The starting design is a nanobody for which the model finds no reliable seat on its target, a response regulator from Pseudorhodoplanes sp. All structures and binding effects here are computed, and none is measured.

Target: MTSDRRPLVLVVEDETLLREMIAFEFEMSGFEVVDAGSAEEALRRLKDIPVLDLLFTDIRLPGMDGWSLATEVRSQRPDAPVIYASGNAERQQLLPRSEFIPKPYRPEEIFQVAADLGVDVPNIPME

Starting design: DVQLVESGGGLVQPGGSLRLSCAASESLSLFSYNAWYRQGPGEQRELVAVIYSNGKKLYADSVKGRFTISRDNAKNMVYLLMSNLRPEDTAVYYCNRDGGDPWGQGTQVTVSS

Numbering runs sequentially along each chain, with no antibody scheme. Replacements are always in the binder, and each mutant is built on and compared with the running best.

The first mutant is Y33V in CDR1, where the tyrosine has no assignable partners. After Y33V, the predicted affinity for the target is lower. The smaller, branched valine leaves the placement uncertain.

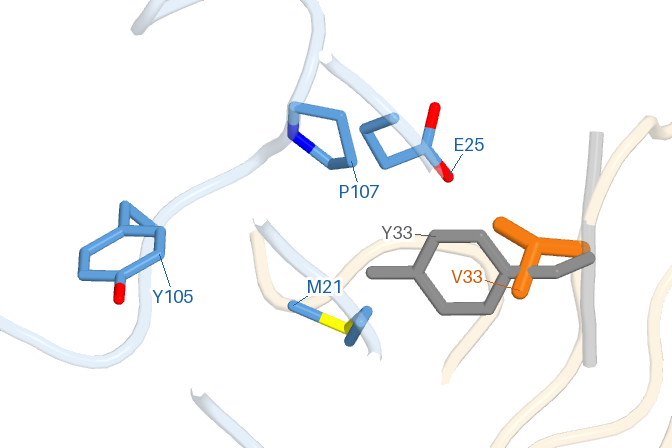
Y33V with target M21, E25, Y105 and P107, the old side chain gray, the new one orange and the target's residues blue. Only one of the repeated predictions is pictured each time, with dashes for its possible hydrogen bonds; the discussion ignores those that don't recur across predictions.

Y33S puts a small polar residue at the same position. In silico, it should lower affinity. The binder again has no dependable pose, so contacts cannot explain the loss.

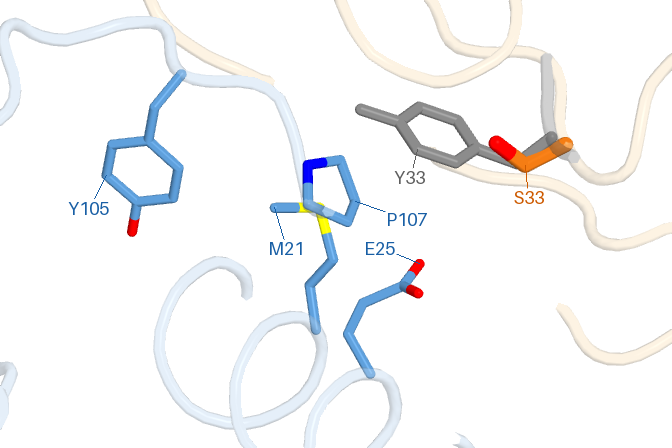
Y33S with target M21, E25, Y105 and P107.

The next mutant combines Y52F, N54D, K56L and L58Y in CDR2, which has no defined contacts. The bottom line is poorer predicted binding. Docking stays uncertain, and the replacements cannot be judged separately.

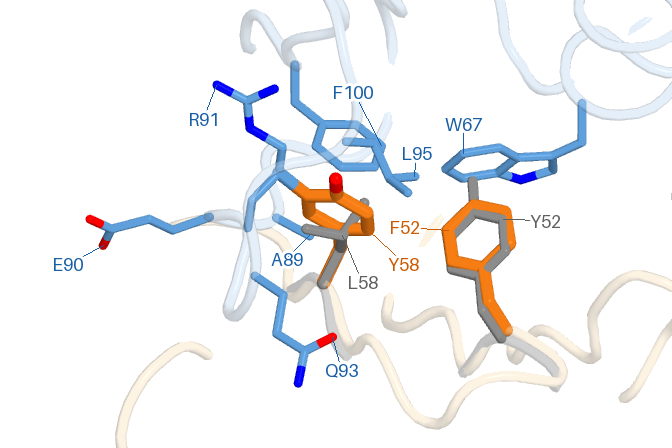
L58Y and Y52F with target W67, R91, L95 and F100.

Y52N, L58G and Y59S shrink CDR2 side chains, while D98Y adds a ring to CDR3. After these replacements, computed affinity is lower. No trustworthy interface emerges to show why.

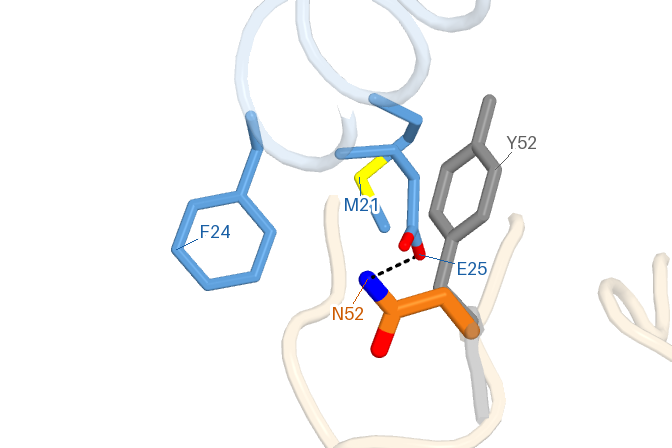
Y52N with target M21, F24 and E25.

L58H alone exchanges a CDR2 leucine for a more polar ring. In silico, this should weaken binding. The pose is unresolved, though a preference for hydrophobic character here is possible.

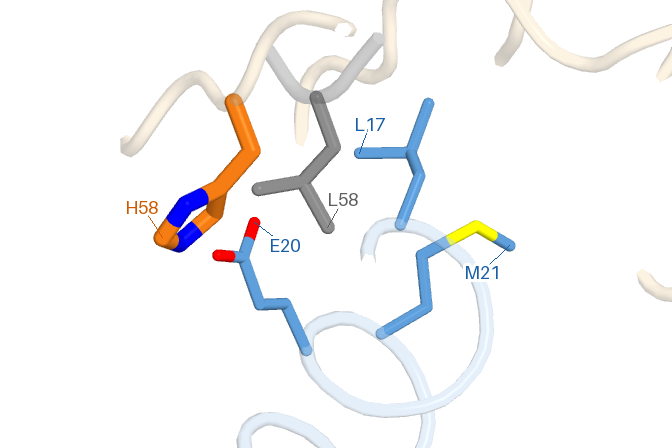
L58H with target L17, E20 and M21.

G99Y and G100K give side chains to two CDR3 glycines. The bottom line is that predicted binding is about unchanged. The added ring and charge do not settle the binder, and neither is kept.

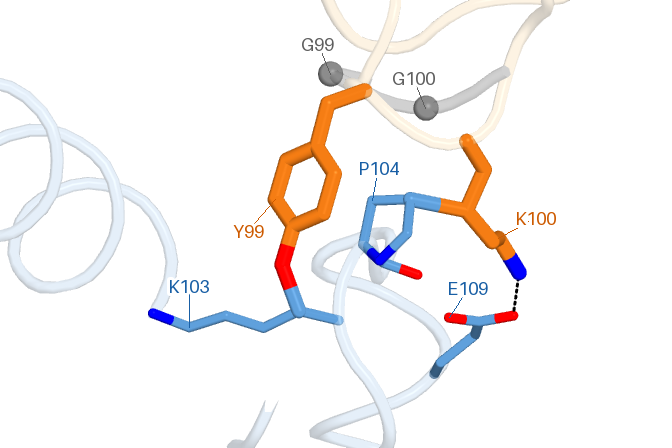
G99Y and G100K with target K103, P104 and E109.

Y52P and L58I put a proline and a β-branched residue into CDR2. After this pair, modelled affinity is lower. Both restrict the backbone, but without a credible pose that explanation is a guess.

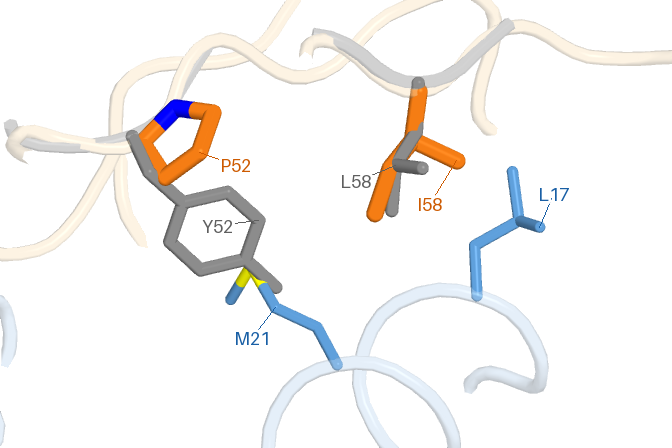
Y52P and L58I with target L17 and M21.

Y33I tries a larger aliphatic residue in place of the CDR1 tyrosine. In silico, it should reduce affinity, and the binder remains unplaced. Valine, serine and isoleucine all fall short here, suggesting that the ring is useful in this background.

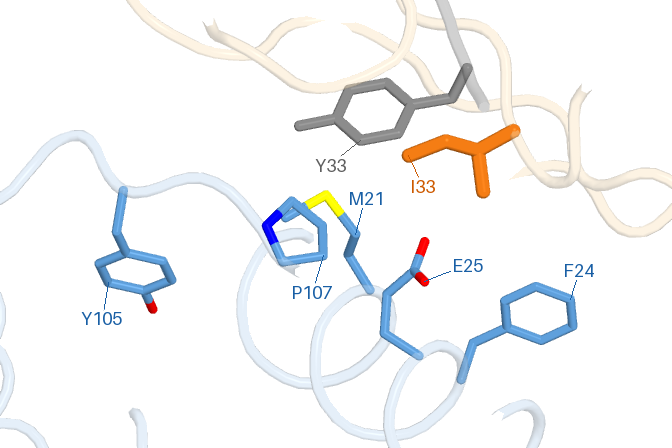
Y33I with target M21, F24, E25, Y105 and P107.

Y52F, now alone, removes only the hydroxyl from the CDR2 tyrosine. The bottom line is improved predicted binding, and this mutant becomes the running best. A well-defined pose appears, with F52 against M21, F24 and E25 on a target helix. Phenylalanine probably suits this largely hydrophobic patch because it has no hydroxyl to desolvate. The earlier CDR2 combination also carried Y52F, so its other replacements apparently masked the benefit.

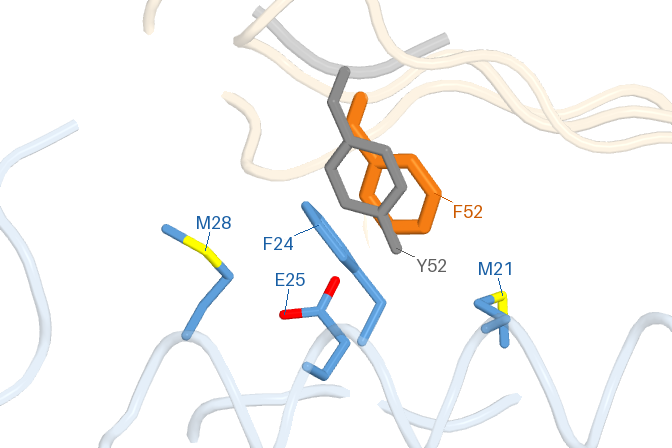
Y52F with target M21, F24, E25 and M28.

S32P, F52N, D98N and D101V come next. Binder S32 hydrogen-bonds to target E25 and F52 lies on the helix, while D98 sits near the like-charged target E108 and D101 grazes target R106. After these replacements, predicted affinity is far lower, and the pose is no longer reliable. Losing the ring and the serine hydroxyl plausibly outweighs any relief of repulsion.

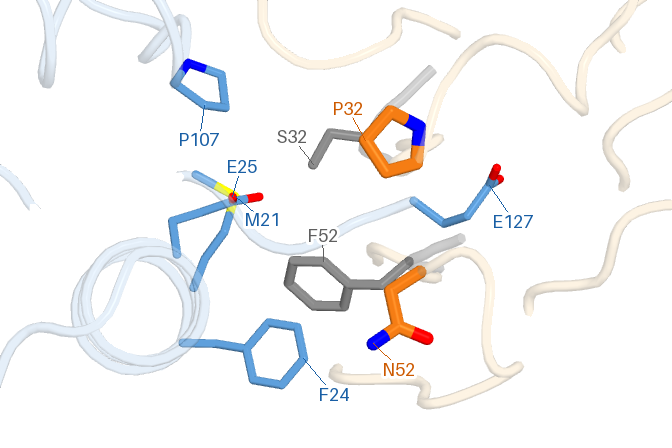
F52N and S32P with target M21, F24, E25 and P107.

Another mutant joins S32N, Y33T, Y59D and G99L. Beforehand, binder S32 bonds to target E25, and Y33 rests on target M21 and P107 while hydrogen-bonding to the backbone of target Y105. Binder Y59 only brushes target L17, as G99 does the target's P104–R106 loop. In silico, the set should raise affinity greatly, and it becomes the running best.

The pose shifts. Binder N32 keeps the bond to E25 and packs against target F24, E25 and M28, T33 touches M21, and D59 remains marginal. L99 nestles among target M21, I22, E25, Y105 and P107. Binder V50 gains target L17, F52 trades E25 for E20, and N54 takes over from K56 on F24, while binder Y37 leaves target P104. Leucine may fill space vacated by the tyrosine, which would explain why shrinking position 33 is tolerated here, but no mutant isolates that effect.

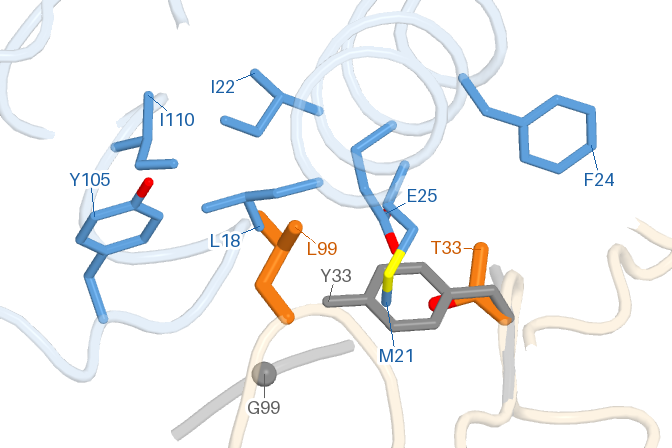
G99L and Y33T with target L18, M21, I22, E25 and Y105.

N32M, T33I, F52R and D59M alter the binder residues that bond to target E25, touch M21, cover E20, M21 and F24, and skim L17, respectively. The bottom line is much poorer predicted binding, with no dependable pose. A lost hydrogen bond and a charge on the hydrophobic patch are both plausible causes.

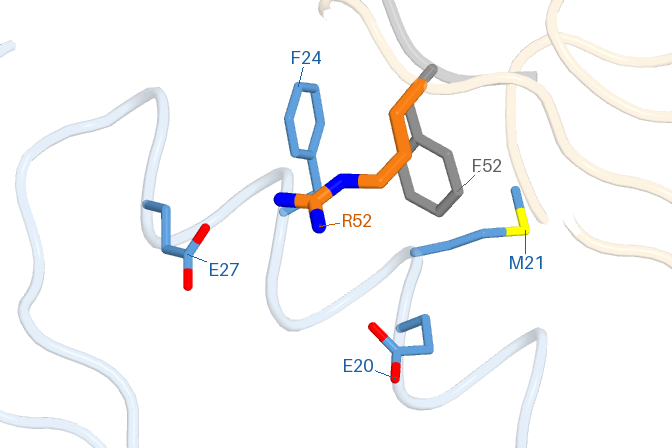
F52R with target E20, M21, F24 and E27.

F52L and S53F move the aromatic ring along CDR2, accompanied by R97Q and D101P in CDR3. Binder F52 covers the helix, S53 grazes target F24 and M28, R97 lies near the like-charged target R106, and D101 forms a salt bridge with that arginine. After these replacements, computed affinity is far lower and the placement becomes uncertain. The neighbouring ring may be no substitute for F52, although the CDR3 changes could also be responsible.

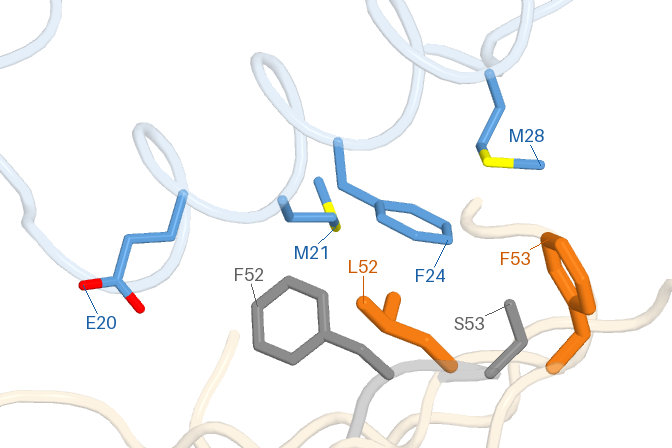
F52L and S53F with target E20, M21, F24 and M28.

N32F alone replaces the asparagine that lies against target F24 and M28 and hydrogen-bonds to E25. In silico, it should lower affinity sharply. The model can no longer seat the binder. Despite the hydrophobic neighbours, this position seems to need a compact hydrogen-bond donor, a reading that also fits the mutants carrying proline and methionine here.

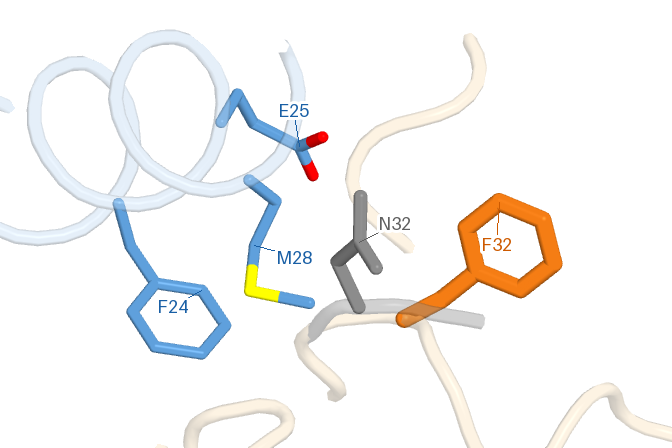
N32F with target F24, E25 and M28.

D98G and D101A remove two acids from CDR3. Binder D98 touches target P107 but sits near the like-charged E25, and D101 pairs with target R106. The bottom line is improved predicted binding, making this the running best. G98 just reaches target M21, A101 packs against target P104, and binder R97 gains a salt bridge to target E108, while L99 loses I22 and E25. Less repulsion and the new ion pair probably outweigh the lost one, though the two replacements share the credit.

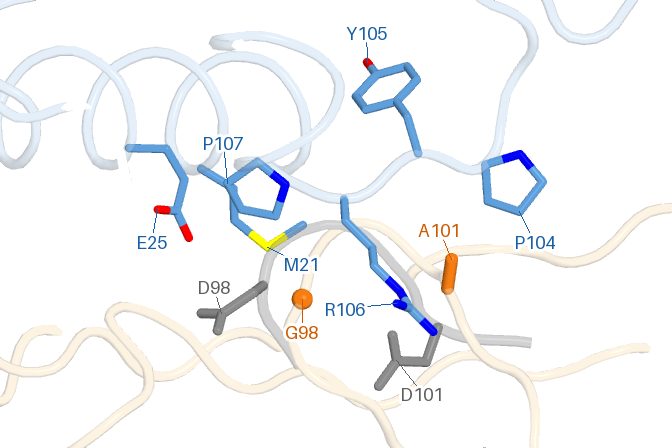
D98G and D101A with target M21, E25, P104, R106 and P107.

A35G and A101M change an alanine that grazes target M21 and another that rests on target P104. After this pair, predicted affinity is lower. G35 has no steady contact, and M101 still packs only on P104, although binder L99 regains target I22. The longer side chain seems to add little, and glycine may loosen the binder's fold.

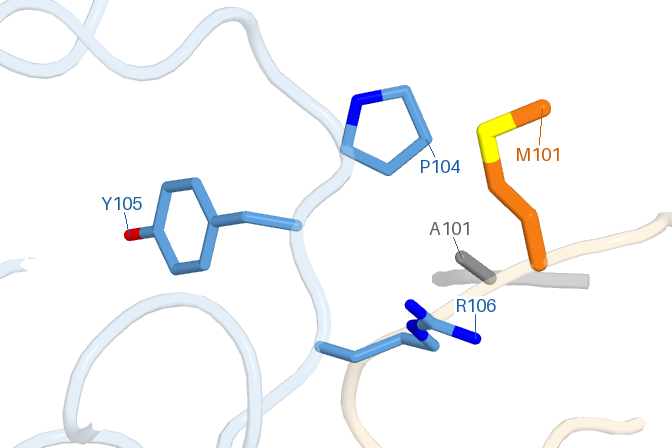
A101M with target P104, Y105 and R106.

A35M instead enlarges the alanine at the edge of target M21. In silico, it should lower affinity. M35 does pack against M21, and binder L99 regains target I22, but binder L47 loses M21 and L58 loses target L17. The added bulk probably displaces more useful packing than it supplies.

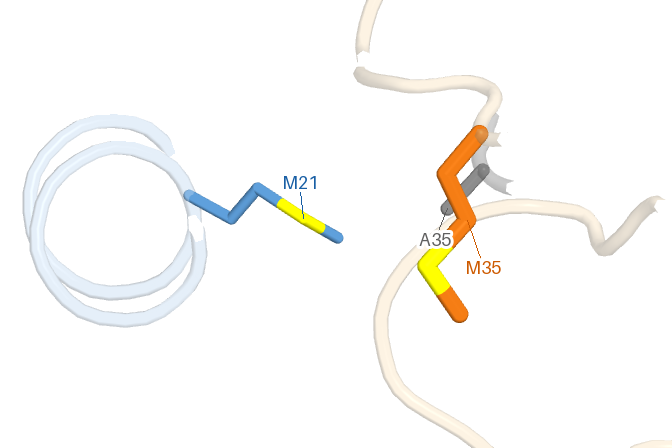
A35M with target M21.

S53N, D59Y, G98R and L99I come together. Binder S53, D59 and G98 only skim target F24, L17 and M21, respectively, while L99 sits against target M21, Y105 and P107. The bottom line is poorer predicted binding.

Binder N53 now packs on F24, Y59 stays marginal, and T33 gains packing on target E25. R98 lies along the target's P104–R106 loop, forming a salt bridge with E109 but approaching the positive R106. I99 touches target L18, M21 and Y105, with a backbone hydrogen bond to Y105, and gives up P107. Binder L47 and L58 again lose M21 and L17, which suggests that the new contacts do not repay packing lost along the helix.

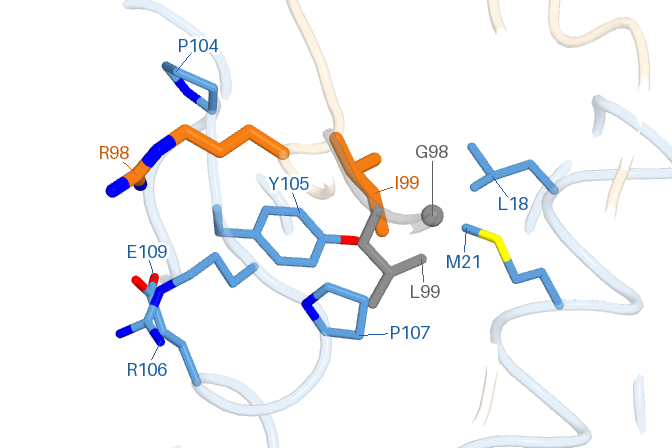
L99I and G98R with target L18, M21, Y105, R106 and E109.

The best design overall carries S32N, Y33T, Y52F, Y59D, D98G, G99L and D101A. It has a confidently modelled interface and is predicted to bind far better than the start.

Final design: DVQLVESGGGLVQPGGSLRLSCAASESLSLFNTNAWYRQGPGEQRELVAVIFSNGKKLDADSVKGRFTISRDNAKNMVYLLMSNLRPEDTAVYYCNRGLGAPWGQGTQVTVSS

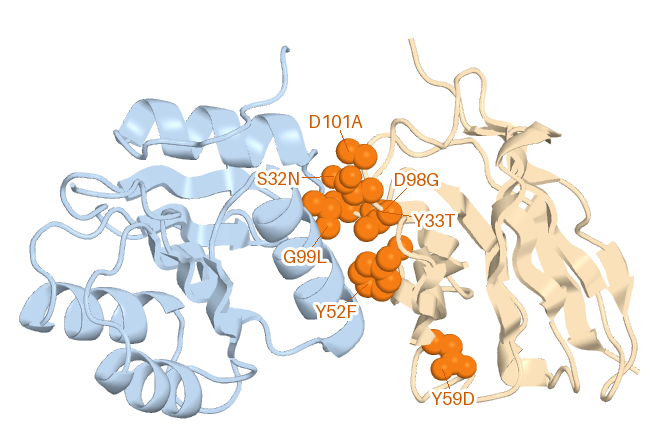
The final complex, with the target pale blue, the binder pale orange and side chains that differ from the start as orange spheres.

The predictions favor hydrophobic coverage of the target helix around L17, M21 and F24. Binder F52 supplies an aromatic ring without a hydroxyl, supported by framework L47 and by V50 and L58, with N54 against F24. Binder L99 links target M21 to Y105 and P107, and a small A101 suffices at target P104.

The target's acids call for polar partners: compact N32 and T33 hydrogen-bond to E25, while K56 pairs with E20 and R97 with E108. The clearest things to avoid are a bulky hydrophobe at binder position 32 and added bulk at 35. Evidence from combined replacements also argues against losing the ring at 52 or placing an acid at 98. Extra contacts are not favored when they cost L47 and L58 their hold on the helix.